User: The target is the FKBP-type PPIase domain of trigger factor from Hahella chejuensis.

Target sequence: GDRLTIDFKGMIDGEAFEGGSAQNAQIVIGSQRMIPGFEDGLVGLKAGDEKTLDLTFPEDYHAENLKGKLAQFEVKVSKVERSELP

Starting minibinder: SNNGKPLISKKEARRKVKALLKKILRLRDLSEKDKISQAEFEKRAAQLDAAIEDLNDTTEDPEMKRKARKLFIDLFLVVNSGRKLARERAQ

Predicted structure:
Amino acid sequence: GDRLTIDFKGMIDGEAFEGGSAQNAQIVIGSQRMIPGFEDGLVGLKAGDEKTLDLTFPEDYHAENLKGKLAQFEVKVSKVERSELP
Amino acid sequence: SNNGKPLISKKEARRKVKALLKKILRLRDLSEKDKISQAEFEKRAAQLDAAIEDLNDTTEDPEMKRKARKLFIDLFLVVNSGRKLARERAQ
């Protein structure tokens, strides 16, 4: 899928959490490396778009402070690159 | 899809999950303590990503695939934190 360059800030109950934020992160749609729903939420976005994603960490995730928690990710897209699927 | 690789047993897959998690957490620890260069951090993160993908490609067990997905989440959080720390230290 497409490769997006994004900034994002993740929060749980209004509080940032470790590893939940990044600048100039490259995300490939369909890579399945992210919290469920993250990549799906980016489908169709273009450079300059901003979107807040509401995503829940897996209930069976091992980190007690994150498992089952609803996180809000404020996303800003700076670049979209069409990919040549392998 | 296993990309033509031999499949591994559920027992072996479980062992690899535990080993990969340990390596991810060690990478986090080295980064937090400023005991790894950013170049080496990025290299090890890429190696871990490839190893998790290999685990996912070589197991048919749905439970083990779910665990591989969770390892990707672990690595994602560690990489974001480590890159943030590197930027802060460079300033």

All structures and outcomes here are computed predictions, untested by experiment.

Binder K70, on helix 3, touches target Y61, forms a salt bridge with target D60 and hydrogen-bonds to its backbone. Does K70N disrupt association with the target?

Model: No, predicted association is strongly promoted, and this variant becomes the running best. N70 hydrogen-bonds to both the backbone and side chain of D60 and still touches Y61, while binder R66 takes over the salt bridge. A short amide probably fits this target loop better than lysine.

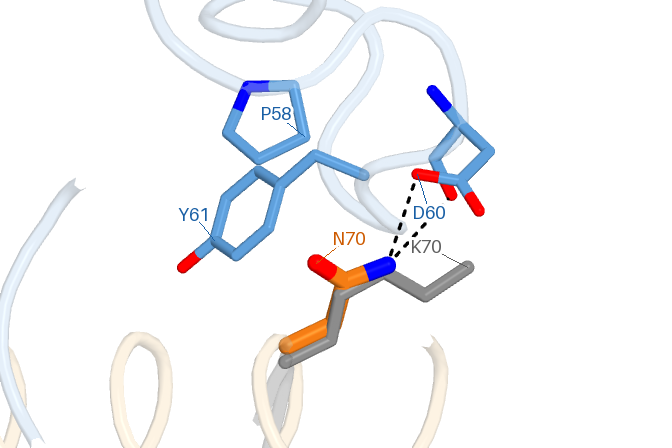
K70N beside target P58, D60 and Y61, with the old side chain gray, the new one orange and target residues blue. These views use one predicted model apiece and draw its polar contacts as dashes; a bond that most other predictions lack is treated as absent in the text.

User: Binder F76 rests against target F8, I27 and M34, while binder S81 hydrogen-bonds to target E18 and the G19 backbone. Is binding preserved in F76M+S81A?

Model: It is predicted to be preserved and improved, so both mutations carry forward. M76 keeps only the M34 contact, A81 touches E18 without hydrogen bonding, and binder N80 gains contact with target S21. These contacts don't readily explain the gain, and neither mutation can be credited alone.

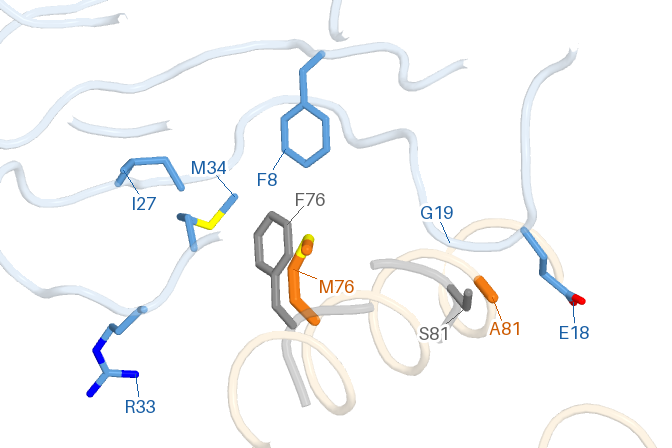
F76M+S81A with target F8, E18, G19, I27, R33 and M34.

User: Binder D74 hydrogen-bonds to target Y61 and H62. In what direction, if any, would D74S move binding?

Model: Upward, in the prediction, and D74S joins the running best. S74 bonds to H62 and, through its backbone, to Y61. Serine may satisfy these partners without the cost of partly burying a charge.

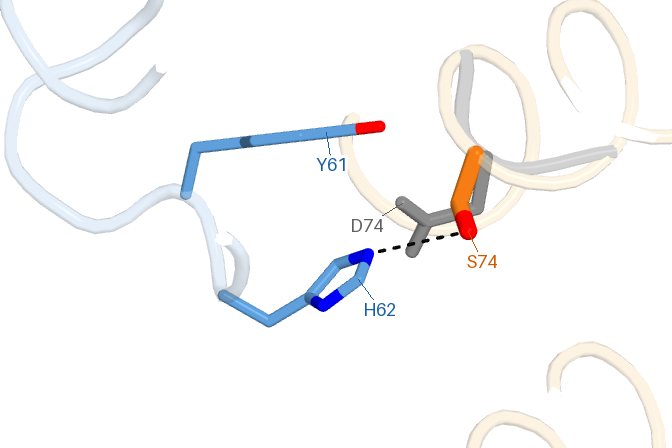
D74S with target Y61 and H62.

User: Binder F72 lies against target R33, and binder L77 against target G19 and F57. Is F72Q+L77S likely to harm binding?

Model: Yes, it is predicted to be very harmful, so the running best stands. No reliable bound arrangement emerges. Lost hydrophobic packing is a plausible cause, at either position or both.

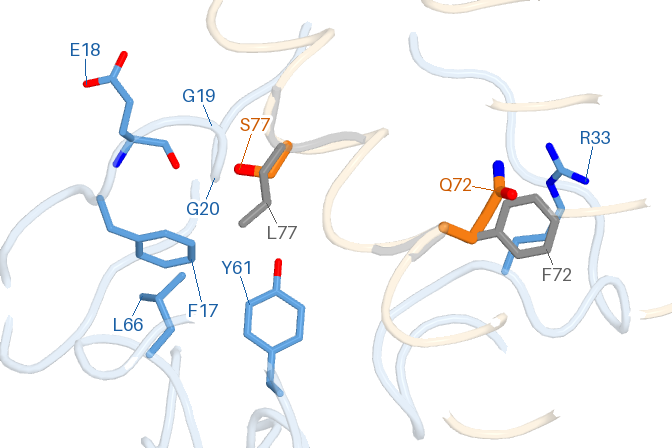
F72Q+L77S overlaid on the running best's pose, near target F17, G19, R33 and Y61.

User: Binder A81 touches target E18. Is A81M expected to enhance or reduce affinity?

Model: It is expected to do neither, and A81 stays. M81 also touches just E18, suggesting that the extra length finds nothing more to grip.

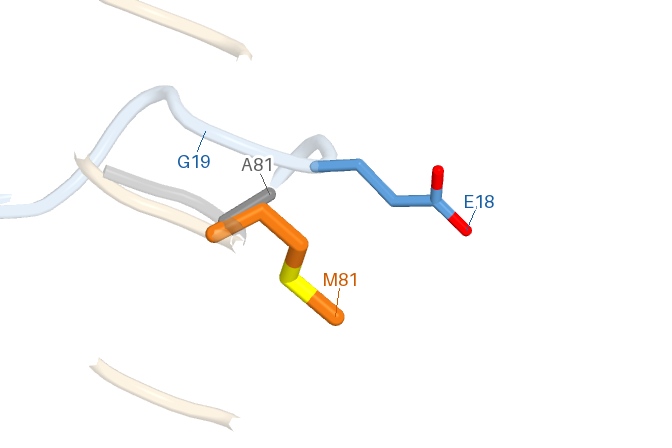
A81M with target E18 and G19.

User: Does F72R, replacing the binder's ring against target R33, reduce affinity?

Model: Yes, modelled affinity falls sharply. R72 gains a hydrogen bond to the target's Q32 backbone but puts a positive charge close to R33. Repulsion and lost ring packing probably outweigh that bond.

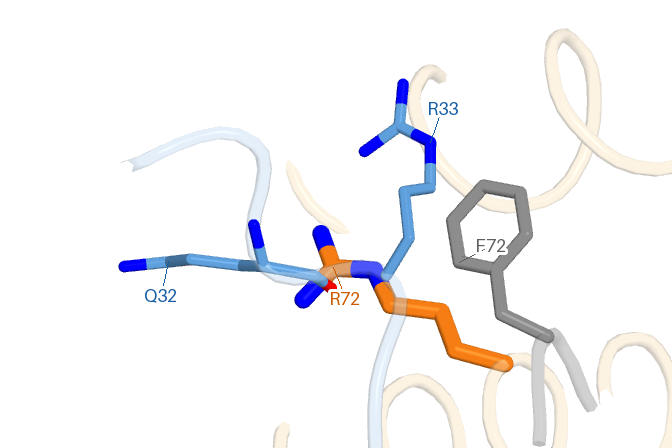
F72R with target Q32 and R33.

User: Binder N70 hydrogen-bonds to target D60 and touches target P58 and Y61. Does N70W disrupt association?

Model: Yes, predicted association is severely disrupted. W70 reaches further, adding target I35, L55, T56 and F57, but gives up the D60 bonds. Binder I73 also loses P58 and Y61, and binder R69 loses its bond to target Q32. The bulky ring seems to make its contacts at its neighbors' expense.

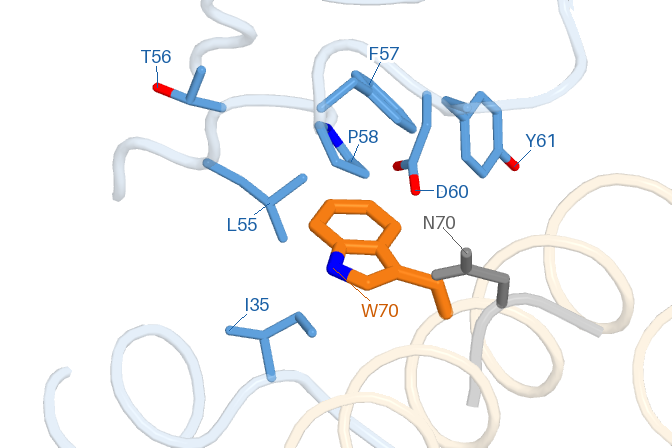
N70W with target I35, L55, T56, F57, P58, D60 and Y61.

User: Binder N80 hydrogen-bonds to the target's G19 backbone and touches target S21. Is binding preserved in N80H?

Model: No, predicted binding is greatly reduced, and the binder cannot be placed with confidence. The ring may be unable to reproduce the amide's close fit against this glycine-rich loop.

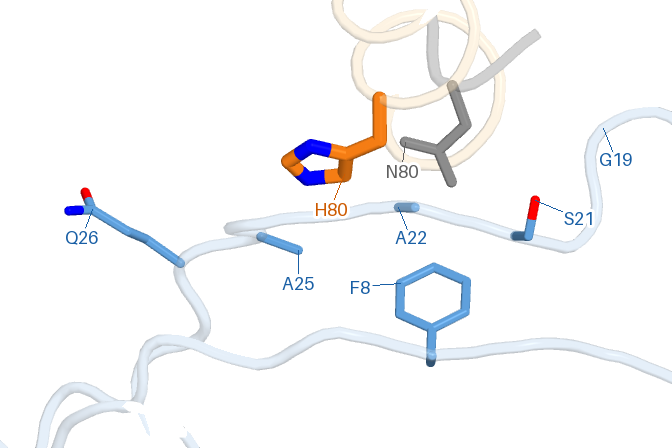
N80H with target F8, G19, S21 and A22.

User: Which way, if any, would N80R move binding, at that same contact with target G19 and S21?

Model: Steeply downward, by prediction, again without a trustworthy complex. Histidine and arginine can both donate hydrogen bonds, so asparagine's size and geometry are probably what matter.

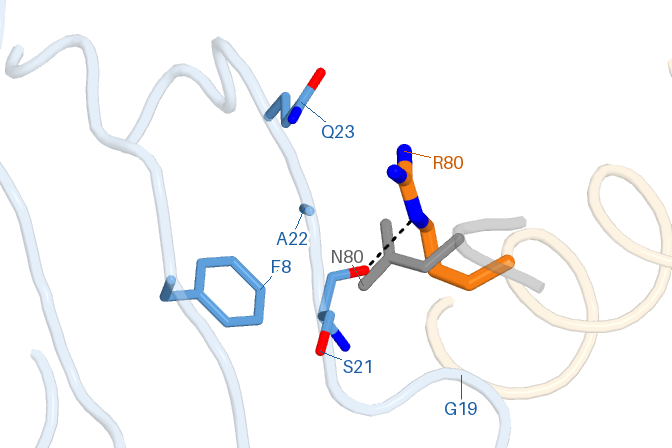
N80R with target F8, G19, S21, A22 and Q23.

User: Binder L77 contacts target G19 and F57. Is L77R likely to be harmful to binding?

Model: Yes, the predicted harm is large, and no dependable pose is available to inspect. A long, charged side chain probably suits this nonpolar contact poorly.

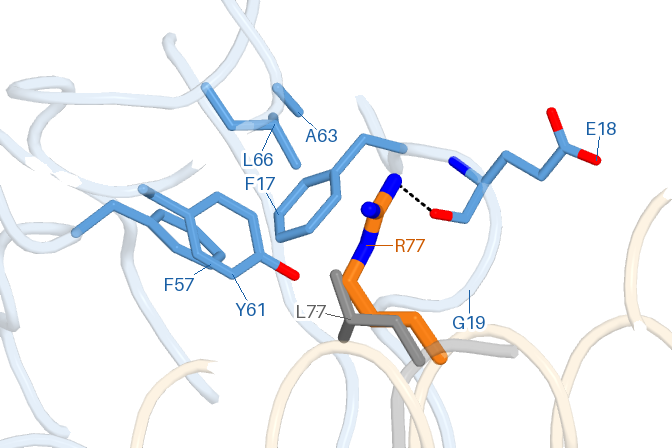
L77R with target F17, G19, F57, Y61 and L66.

User: Binder R69 hydrogen-bonds to the backbones of target Q32 and M34, and binder N70 to target D60. Is R69F+N70M expected to be affinity-enhancing or affinity-reducing?

Model: It is expected to be strongly reducing, with the binder's placement uncertain. Neither new side chain can donate those hydrogen bonds, which may explain the drop, though their separate effects are unknown.

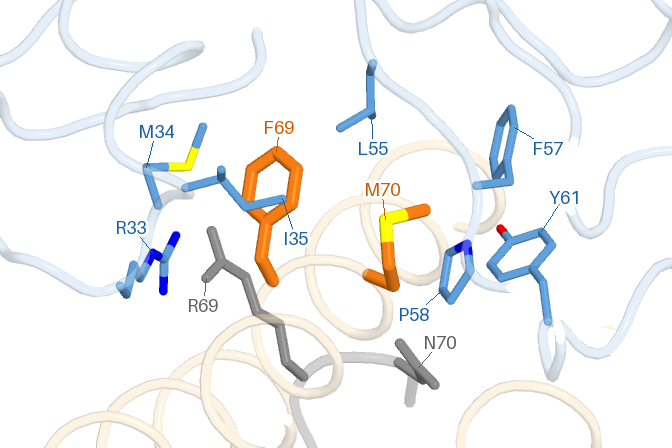
R69F+N70M with target R33, M34, I35, F57, P58 and Y61.

User: Besides making those backbone bonds, binder R69 leans on target Q32 and P36. Does R69H reduce affinity?

Model: No, computed affinity seems steady, and the running best keeps R69. H69 retains the bonds to target Q32 and M34 and still touches P36. Hydrogen bonding therefore appears to matter more here than arginine's length or charge.

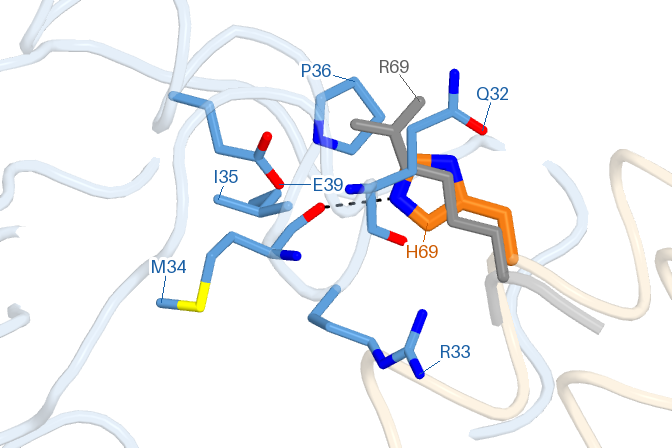
R69H with target Q32, M34, P36 and E39.

User: Binder N70 bonds to target D60, and binder L77 meets target G19 and F57. Does N70H+L77Q disrupt association?

Model: Yes, association is predicted to suffer greatly, and no convincing complex forms. Histidine may fit the D60 loop poorly, glutamine may be too polar beside F57, or both.

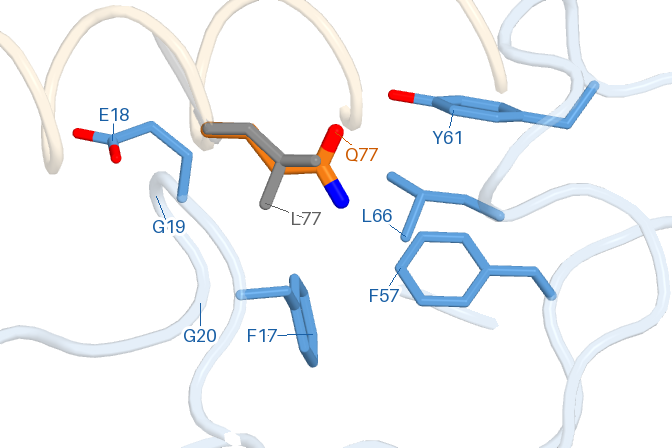
L77Q from N70H+L77Q, overlaid on the running best's pose near target F17, G19, F57 and Y61.

User: Binder E53, on helix 2, forms a salt bridge with target R33. Is binding preserved in E53Q+L77N, which also replaces the leucine against target G19 and F57?

Model: No, modelled binding is much reduced, and the pose is too uncertain to read. Losing the charge could contribute. So could losing leucine, since every variant with a polar residue at binder position 77 fares badly, although only L77R isolates that position.

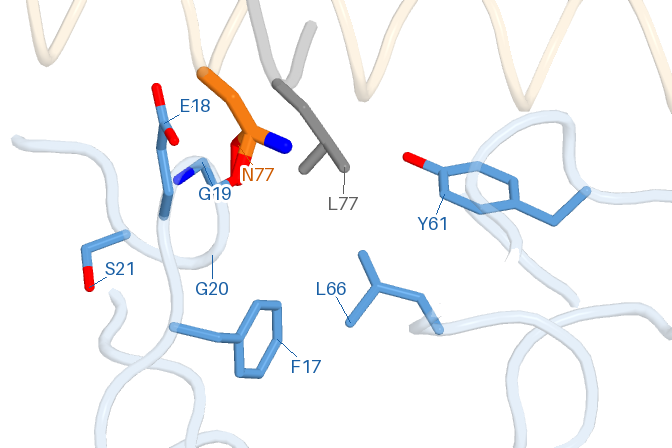
L77N from E53Q+L77N, with target F17, G19, S21 and Y61.

User: Binder N70 offers its amide to target D60. In what direction, if any, would N70D move binding?

Model: Downward, according to the prediction. D70 still touches target Y61, but loses the hydrogen bonds and sets a negative charge beside D60. As the size hardly changes, the loss likely comes from swapping a hydrogen-bond donor for a repelling charge.

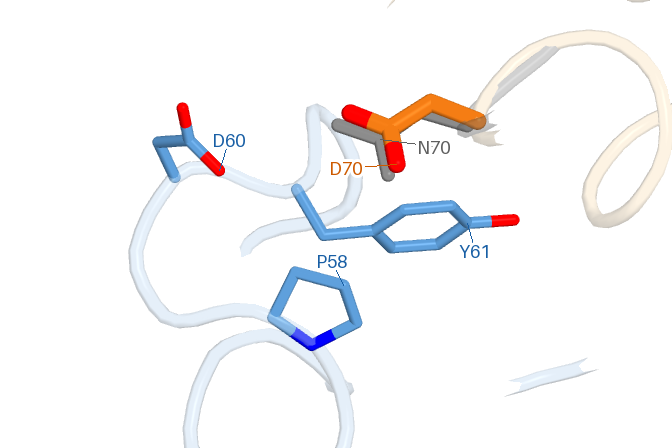
N70D with target P58, D60 and Y61.

User: Binder L21, on helix 1, touches target H62. Is L21F likely to harm binding?

Model: Yes, it is predicted to be harmful. F21 still touches H62, but binder N70 loses its packing against target P58, and binder S74 against target Y61. The larger ring may nudge this loop, though the picture is mixed: binder R66 gains a salt bridge to target D60, and S74 a hydrogen bond to Y61.

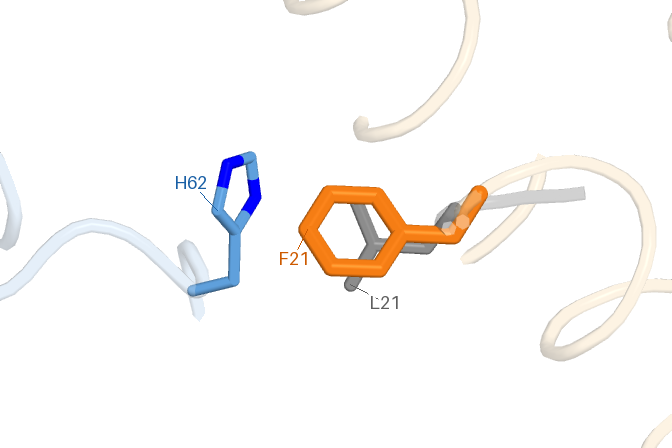
L21F with target H62.

User: Binder R69 bonds to the target backbone at Q32 and M34, and binder M76 rests on M34. Is R69Q+M76I expected to enhance or reduce affinity?

Model: It is expected to reduce it greatly. Q69 only grazes Q32, while I76 keeps the M34 contact. The missing backbone bonds are a plausible cause, given that R69H keeps them and holds steady, but M76I may share the blame.

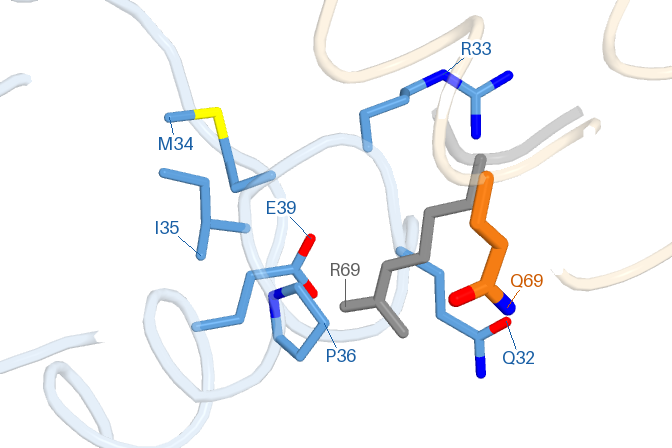
R69Q from R69Q+M76I, with target Q32, R33, M34 and P36.

User: Which design is best overall?

Model: The one carrying K70N+D74S+F76M+S81A, whose predicted binding is far better than the starting design's and whose interface is modelled with confidence.

Its sequence: SNNGKPLISKKEARRKVKALLKKILRLRDLSEKDKISQAEFEKRAAQLDAAIEDLNDTTEDPEMKRKARNLFISLMLVVNAGRKLARERAQ

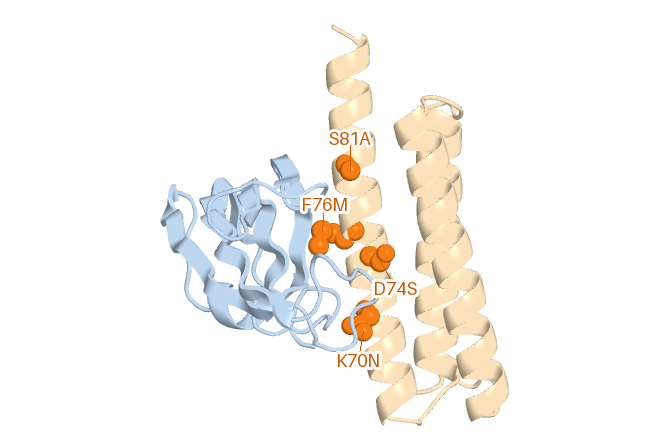
The final complex, with the target pale blue, the binder pale orange and the side chains that differ from the start as orange spheres.

User: What does this target want from a binder?

Model: The predictions favor a helix 3 that combines hydrophobic packing with closely fitted hydrogen bonds to the target's loops. For packing, they favor binder F72 against target R33 and binder L77 against target G19 and F57. Binder I73 sits among target M34, I35, P58 and Y61, and binder D49 and E53 pair with R33, though no variant isolates these three.

For hydrogen bonds, they favor small, neutral side chains: binder N70 for target D60, binder S74 for target Y61 and H62, and binder N80 for the target's G19 backbone. Binder position 69 appears to need a donor that reaches the backbone of target Q32 and M34, as arginine and histidine do. Binder M76 and A81 are favored as a pair, and position 81 also tolerates methionine.

The predictions disfavor positive charge beside target R33, negative charge beside target D60, polar replacements for binder L77, and extra bulk at binder positions 21, 70 and 80, even when the larger side chain touches more of the target.